# Substitutions in a minibinder against a LysR family regulator

The target was a LysR family transcriptional regulator from Pseudomonadota.

Target sequence: MAKRQRSVRLRILLNPGTGIGPGKADLMEGIDETGSIAAAGRRIGMSYKRAWLLMNALNCDFPQPLIEASKGGKSGGGACLTPLGKEVLATFRNMEALTETAIAPELARLENLQKLHAKRTPCKPKDQGVNDDHLNKAPKPKAEAKPKRKPKPKNKAASKTST

Starting binder: GRRRRRGKITVEVDIEIYVDDNGRYRPVIIRVRITVRVPRDAAGLRRFLRELARKVARKIKNALRRLLRRRARRRRS

Modelled complex:
């Protein structure tokens, strides 16, 4: 019932090798919804270690952190978006939506040019790979046991001195 | 504070367009570059992101139009 979505996925590169794209945006969204980096990573097929690396990259690329890991929570490591992180995520999704709307006629033309060839083979679309992660994957991969690795509690004495 | 960065950043925007081609989805990747200044606080960042959203959509639309013209010329000859 989802229409064939994902016609447009946007990646914004701020420096060579860093930026915000669909994976980082999906991670931020999962953190906002679940409060947990591990749960957010599992929703998009990303390991906990990879999710932490992406969080650190996001926080380095912006003037203030976008994601805050809860170090003072005795509960061992929730996470949330900062108010800036929520604004960045919302703006990124808005950019995706605006772009898709703005190029919809061009997308339709591109699809029509390709359909001239495809009309000879009325096969259904093949979804390999892309379908696994974002379209409601059944939990085919085994659920990870939950032996939690505690995130390292760090007392960040050197968090920025105000400027 | 450490060094303040007041430079500009180059935002490269890659868009992956998944087009149904004969039952297979092929990505078409369009890249555009936009140079902008890094805001220094959260209010400036909000304004910057809004401005960026408009510039991104327009540049991608123009790049896709160029791609479509190129594909129309090259139809398999």
């Amino acid at each position: 019932m989802a229409k064939r979505q994902r016609s447009v996925r946007l990646r914004i590169l701020l420096n060579p090798g860093t930026g915000i794209g669909p994976g980082k945006a999906d991670l931020m969204e999962g953190i906002d919804e679940t409060g947990s980096i591990a749960a957010a990573g599992r929703r998009i097929g990303m390991s906990y270690k990879r999710a932490w690396l992406l969080m650190n990259a996001l926080n380095c690329d912006f003037p203030q952190p976008l994601i805050e890991a809860s170090k003072g929570g005795k509960s061992g490591g929730g996470a949330c978006l900062t108010p800036l992180g929520k604004e960045v995520l919302a703006t990124f999704r808005n950019m995706e939506a605006l772009t898709e709307t703005a190029i919809a006629p061009e997308l339709a033309r591109l699809e029509n040019l390709q359909k001239l060839h495809a009309k000879r083979t009325p096969c259904k679309p093949k979804d390999q790979g892309v379908n696994d992660d974002h379209l409601n994957k059944a939990p085919k991969p085994k659920a990870e046991a939950k032996p939690k690795r505690k995130p390292k509690p760090k007392n960040k004495a050197a968090s920025k001195t105000s400027t | 504070g450490r060094r303040r960065r007041r430079g500009k950043i180059t935002v490269e925007v890659d868009i992956e367009i998944y087009v149904d081609d004969n039952g297979r989805y092929r990505p078409v990747i369009i890249r555009v570059r936009i140079t902008v200044r890094v805001p220094r606080d959260a209010a400036g960042l909000r304004r910057f992101l809004r401005e960026l959203a408009r510039k991104v959509a327009r540049k991608i639309k123009n790049a896709l139009r160029r791609l479509l013209r190129r594909r129309a010329r090259r139809r398999r000859s």

All structures and binding effects below, however plausible, were computed rather than measured.

## The binder's helix and first strand

Step 1 combined D20Q, L45I, L49A and L68F. Binder Asp20 had grazed target Gln114. On the binder's helix, Leu45 had rested against target Phe62 and Leu84, Leu49 against target Val88 and Thr91, and Leu68 against target Glu106, Arg109 and Leu110. By prediction, the set probably impaired binding, so the starting design remained the reference. The variant could not be placed reliably, perhaps because three packing leucines were reshaped at once.

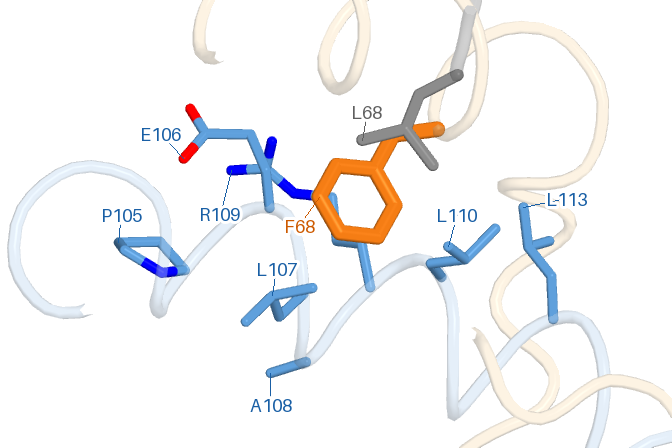
L68F near target Glu106, Arg109 and Leu110, with the old side chain gray, the new one orange and target residues blue. Dashes in these pictures mark polar contacts in a single prediction; the description keeps to bonds found in a majority of the models.

Step 2 made V19F, D21V, A42D and A53P. Binder Val19 had touched target Leu110, Ala53 had touched target Met95, Ala42 had brushed target Gln64 and Leu84, and Asp21 had lacked a stable partner. Bearing these substitutions, the binder was predicted to bind more strongly and became the reference.

Phe19 now met target Glu111 and Gln114, Val21 reached target Ala118, and Pro53 lay against target Asn94 and Met95, while Asp42 made no lasting contact. The strand pairing also slid by two residues, so that target Leu13 bonded to the backbone of binder Thr10 instead of Glu12. Added nonpolar surface against the target's helices may have helped, though no substitution was isolated.

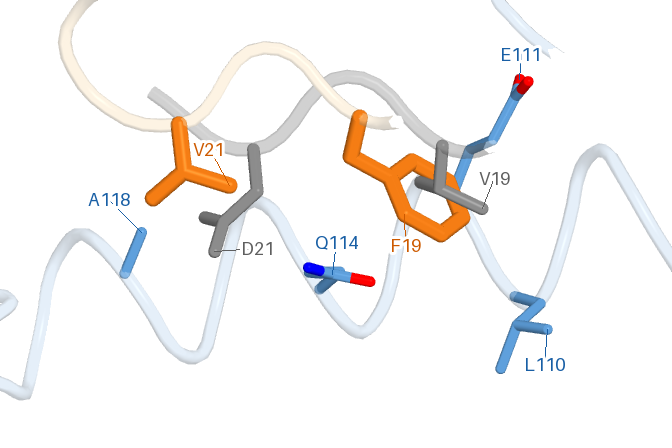
V19F and D21V with target Leu110, Glu111, Gln114 and Ala118.

Step 3 paired R6F, at a binder loop residue touching target Pro63, with A57L, at a helix residue tucked against target Leu98 and Thr99. In this variant, the binder's modelled hold was far weaker, and both were discarded. No dependable binding mode emerged. Leucine may have been too large for the alanine's space, although R6F could also have been responsible.

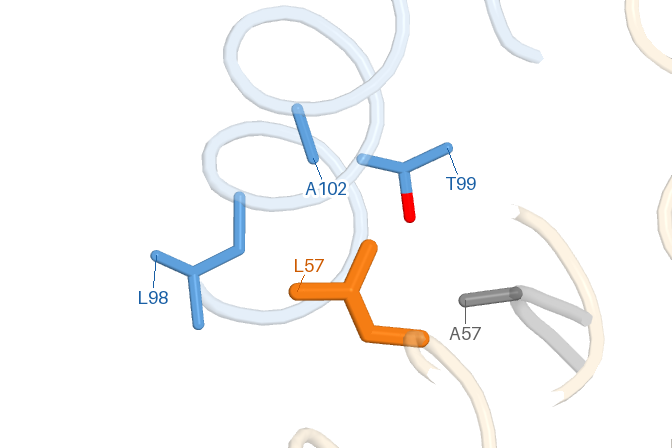
A57L with target Leu98, Thr99 and Ala102.

Step 4 made R76L at the end of the binder's helix, where Arg76 had no regular partner. Swapping it in was expected to leave an about equally good binder, and it was not kept. The pose moved, but leucine found no partner either, which probably explained the result.

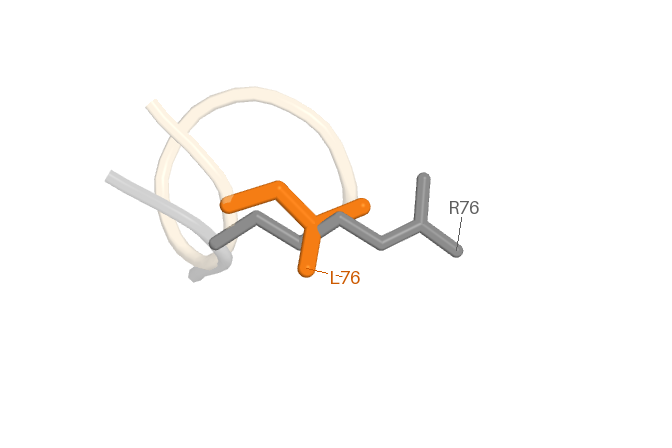
R76L, with no target residue close enough to show.

## The strands and the helix face

Step 5 concerned E12D and R31D. Binder Glu12 had shared a backbone hydrogen bond with target Arg11 and touched target Leu13, while Arg31 had lain outside the interface. Relative to the reference, predicted affinity was neither raised nor lowered, and neither substitution was retained. Asp12 kept both contacts and Asp31 gained none, consistent with a backbone bond tolerating a shorter side chain.

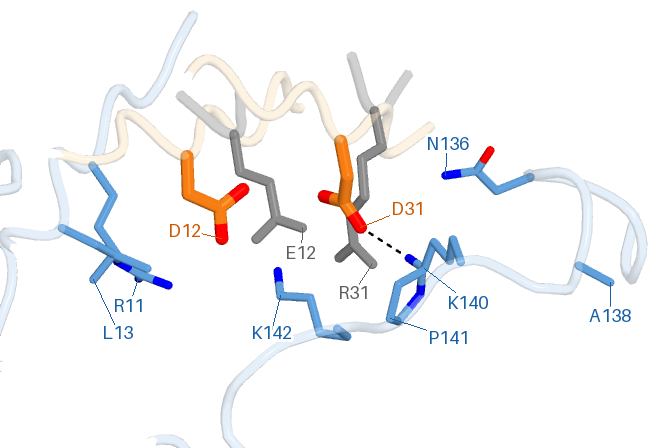
E12D and R31D with target residues including Arg11 and Leu13.

Step 6 was V21A, trimming the binder valine that touched target Ala118. When it was introduced, computed binding was essentially unchanged, and Val21 stayed. Ala21 only skimmed target Gln5. Binder Tyr18 lost its backbone bond to that glutamine, while binder Ile60 gained contact with target Ile103, possibly in compensation.

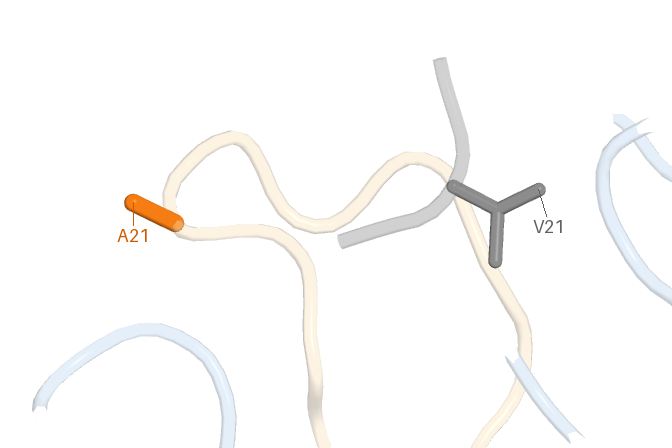
V21A, with no target residue within drawing distance.

Step 7 combined E12A, P53Y, L64I and L68Q. Binder Glu12 had paired with target Arg11, Pro53 had met target Asn94 and Met95, Leu64 had met target Ile103 and Glu106, and Leu68 had covered target Glu106, Arg109 and Leu110. The combination probably impaired binding, by a large computed margin, and was dropped. It yielded no trustworthy pose. Crowding at position 53 and lost hydrophobic packing at 68 were plausible causes that could not be separated.

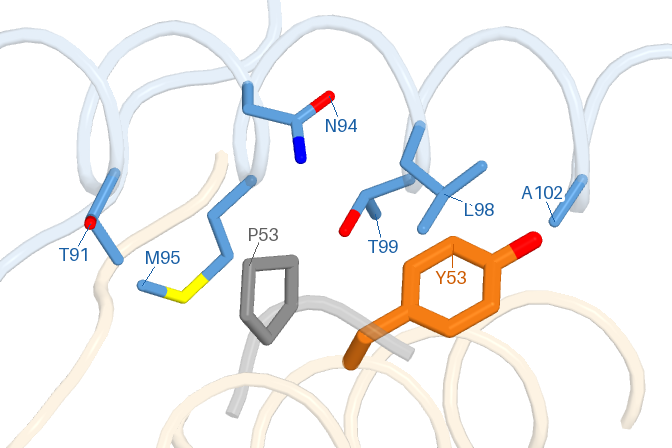
P53Y with target Thr91, Asn94, Met95 and Leu98.

Step 8 made F19L where the binder's ring lay against target Glu111 and Gln114. Bearing leucine, the binder was predicted to bind with about the same strength, and the reference kept Phe19. Leu19 reached the same two residues, suggesting that this patch did not require an aromatic ring.

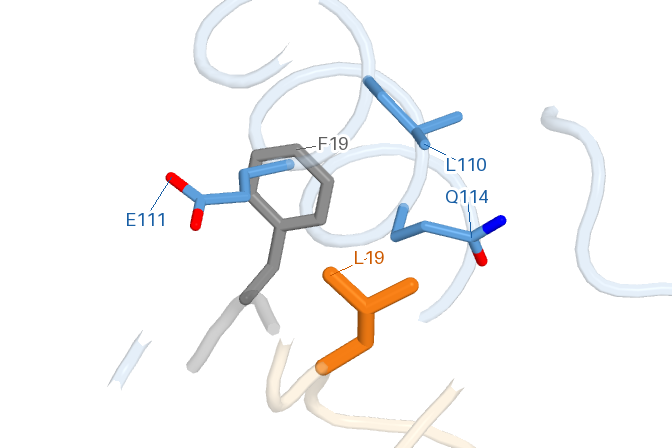
F19L with target Leu110, Glu111 and Gln114.

Step 9 brought together I15L, I30P, P53W and L68F. Binder Ile15 had touched target Val8 and Leu107, and Ile30 had touched target Leu110. Binder Pro53 and Leu68 had the partners noted in step 7. In this variant, the predicted hold was much weaker, and the set was rejected. The complex could not be modelled with confidence. Proline, lacking a backbone NH, may have disrupted the binder's second strand, and a large ring at 53 was again suspect.

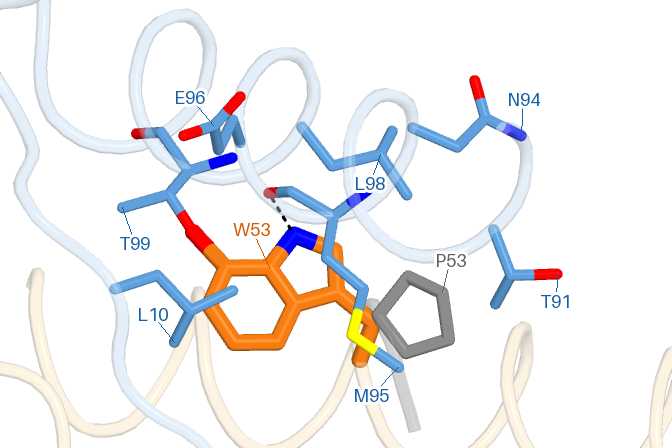
P53W with target residues including Asn94, Met95 and Leu98.

## The strand pairing and its surroundings

Step 10 was E12R, reversing the charge of the binder residue that paired with target Arg11 and leaned on target Leu13. Swapping in arginine was predicted to give a stronger binder, which became the reference.

Arg12 still touched target Leu13 and now bonded to its backbone, restoring the starting register. The backbone bonds from binder Asp14 to target Arg9 and from binder Glu16 to target Ser7 were lost. This alignment may have suited the design better, whereas simple charge attraction was unlikely beside the positive target Arg11.

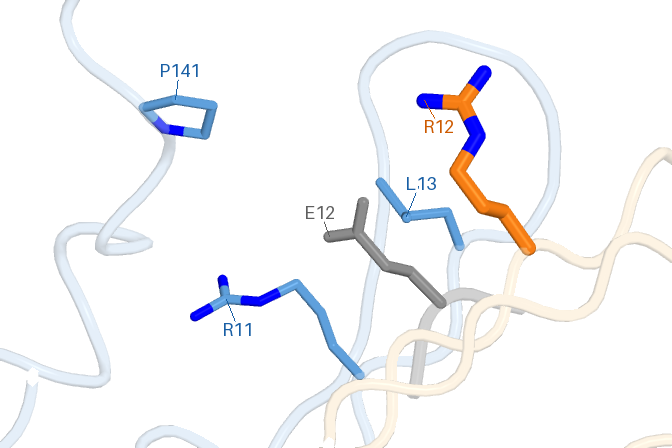
E12R with target Arg11, Leu13 and Pro141.

Step 11 concerned T10E, I17V, D20E and L68H. Binder Thr10 had brushed target Leu13 through Asn15, Ile17 had touched target Leu107, Asp20 had been free, and Leu68 had covered target Glu106, Arg109 and Leu110. Relative to the reference, computed affinity was lowered, so none was carried forward.

Glu10 paired with target Leu13 as the register slipped again, Val17 added target Glu111, and Glu20 grazed target Lys115. His68 hydrogen-bonded to target Glu106, but binder Lys61 lost its bond to target Ala102 and its packing against target Ile103 and Glu106. Those losses may have outweighed the new polar contacts.

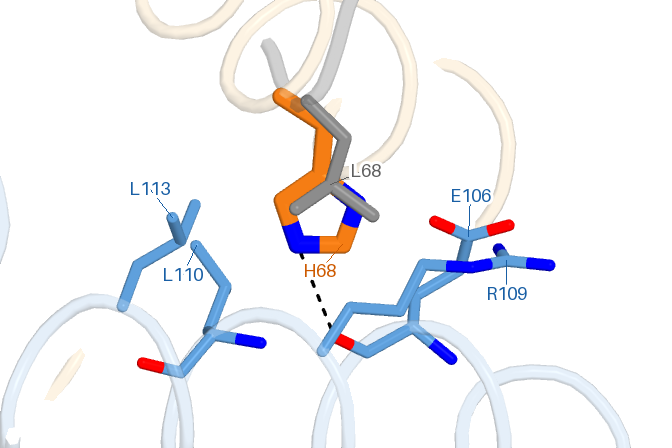
L68H with target Glu106, Arg109, Leu110 and Leu113.

Step 12 made D14H at a binder residue paired through its backbone with target Arg11. When histidine was introduced, predicted binding hardly changed, and Asp14 remained. His14 made only glancing contact with target Arg9, Leu10 and Arg11, so this side chain apparently mattered little.

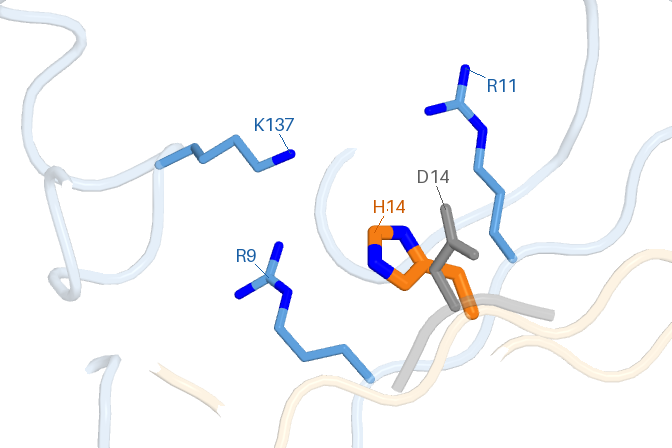
D14H with target Arg9, Arg11 and Lys137.

Step 13 placed P27R and I34M on the binder's second strand, where neither old residue had steadily touched the target. Judging by the prediction, the pair probably improved binding, and it entered the reference. Neither new residue engaged the target. As the pose shifted, binder Val21 met target Gln114 and binder Ile60 left target Ile103. These contacts did not explain the gain.

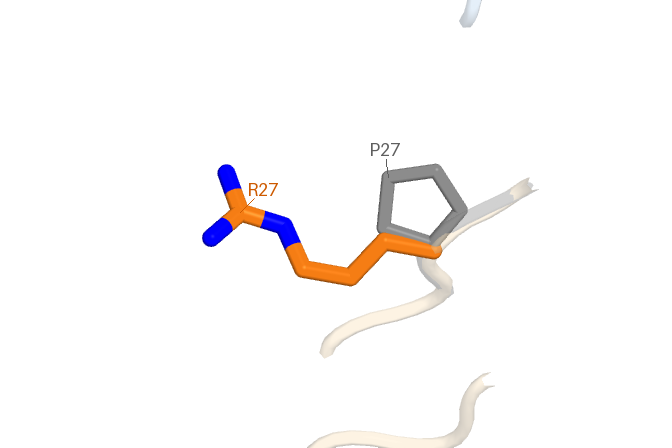
P27R, with no target residue near enough to appear.

## Along the target's helices and strand

Step 14 combined E16L and F19Y. Binder Glu16 had paired with target Arg9, and Phe19 had rested on target Leu110 and Glu111. In this variant, the modelled hold was weaker, and the reference stood. Leu16 preserved the backbone bond, and Tyr19 kept the ring's contacts while adding target Gln114. The cost may have come from removing an acid near target Arg9 or from partly burying a hydroxyl.

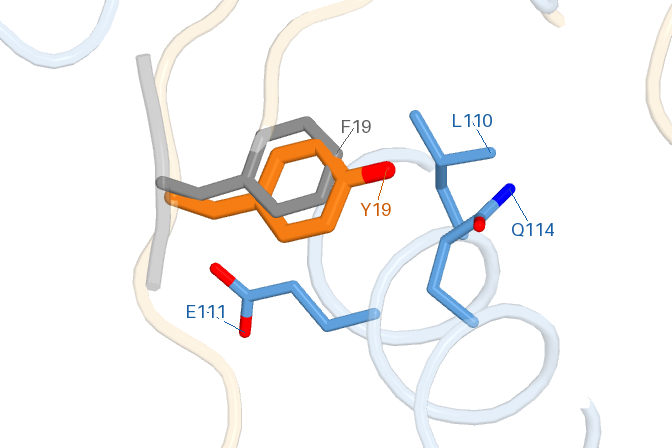
F19Y with target Leu110, Glu111 and Gln114.

Step 15 was K61S. Binder Lys61 had hydrogen-bonded to the backbone of target Ala102, lain along target Ile103 and Glu106, and formed a salt bridge with that glutamate. Swapping in serine was expected to leave a weaker binder, so lysine stayed. Ser61 still bonded to target Ala102 and packed against it, but the salt bridge and the lysine's packing were gone. Length and positive charge therefore seemed valuable here.

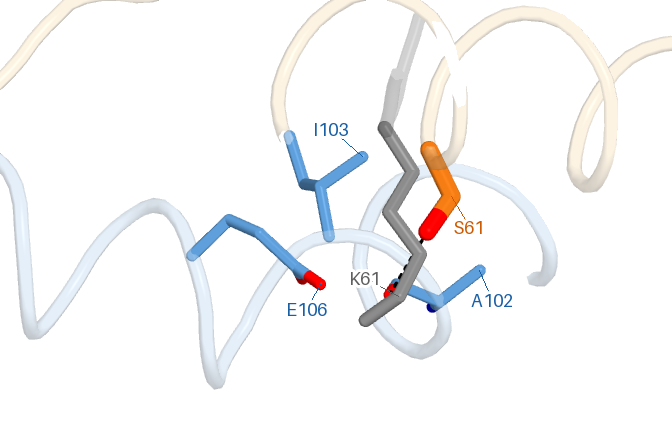
K61S with target Ala102, Ile103 and Glu106.

Step 16 made R12D, D14Y, R26L and V36T. Binder Arg12 and Asp14 had paired with target Leu13 and Arg11 respectively, Arg26 had skimmed target Gln114 and Pro125 through Asp127, and Val36 had been uninvolved. When these were introduced, predicted binding stayed about level, and none was adopted.

Both backbone bonds survived, Tyr14 touched target Leu13, and Leu26 touched target Gln114. Binder Glu16 gained a salt bridge to target Arg9, and binder Asp42 a hydrogen bond to target Gln64. Unless these gains masked a loss, position 12 did not need a positive charge.

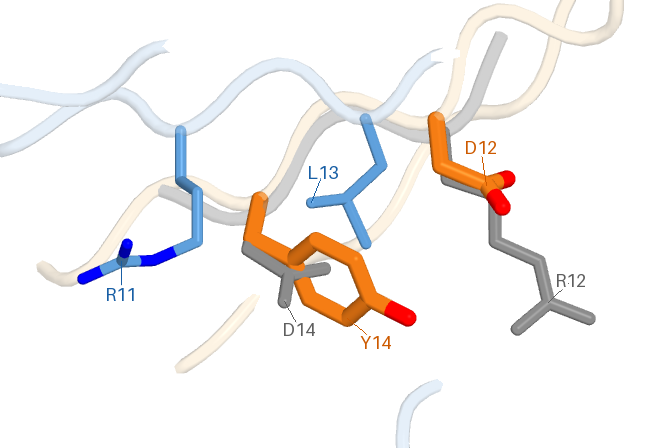
D14Y and R12D with target Arg11 and Leu13.

Step 17 concerned D14L, Y18K, D20R and L45F. Binder Asp14 had paired with target Arg11, Tyr18 had leaned on target Arg9, Asp20 had grazed target Glu111, and Leu45 had touched target Leu84. Relative to the reference, predicted affinity was raised, and all four were kept.

Binder Leu14 retained the pairing, while Lys18 and Arg20 added backbone bonds to target Ser7 and Gln5. Phe45 settled against target Phe62 and Pro63, and binder Val13 and Ile60 gained contact with target Ile12 and Ile103 respectively. Longer strand pairing and aromatic packing were both plausible contributors.

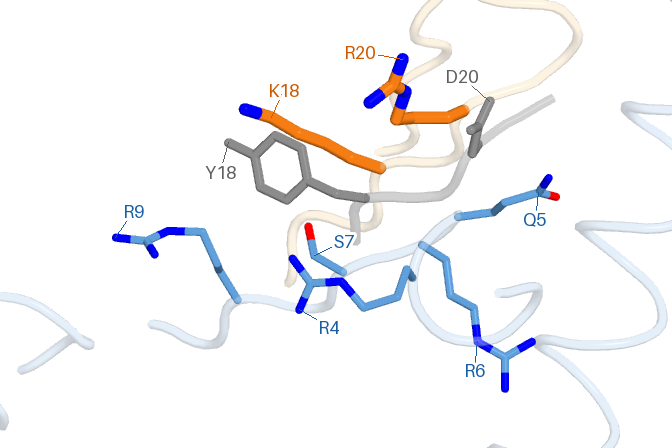
Y18K and D20R with target Gln5, Arg6, Ser7 and Arg9.

## The whole interface

The step 17 design, which also carried the substitutions of steps 2, 10 and 13, was the best overall. It was predicted to bind far better than the start, with a confidently modelled interface.

Final binder: GRRRRRGKITVRVLIEIKFRVNGRYRRVIIRVRMTVRVPRDDAGFRRFLRELPRKVARKIKNALRRLLRRRARRRRS

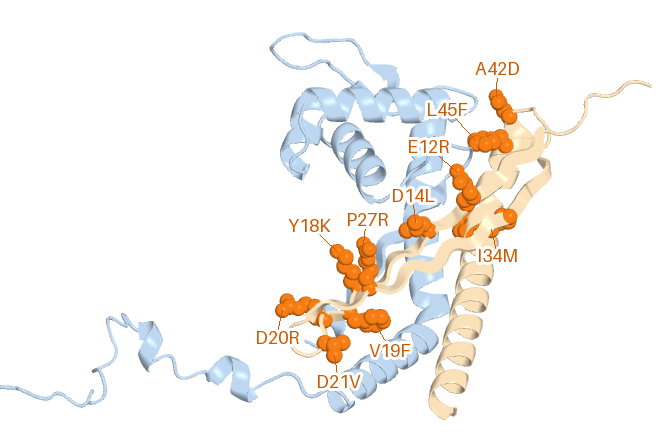
The final complex, with the target pale blue, the binder pale orange and side chains that differ from the start as orange spheres.

The predictions favored a binder strand whose positions 12, 14, 16, 18 and 20 paired through the backbone with target Leu13, Arg11, Arg9, Ser7 and Gln5. Positions 12 and 14 accepted varied side chains. Hydrophobic binder residues at 13, 15 and 17 covered target Val8, Leu10, Ile12 and Leu107, and either phenylalanine or leucine served at 19.

On the binder's helix, the favored design placed phenylalanine at 45 against target Phe62, compact residues at 53 and 57 against target Met95, Leu98 and Thr99, and aliphatic residues at 60, 64 and 68 along the target surface from Thr99 to Leu110. Long positive side chains formed salt bridges, from binder Arg46 to target Glu87 and from binder Lys61 and Arg65 to target Glu106.

The predictions argued most directly against replacing binder Lys61 with a short, neutral residue. They also disfavored bulk at 53 or 57, proline at 30, replacing Leu49 or Leu68, and E16L together with F19Y, though these warnings came only from combined substitutions.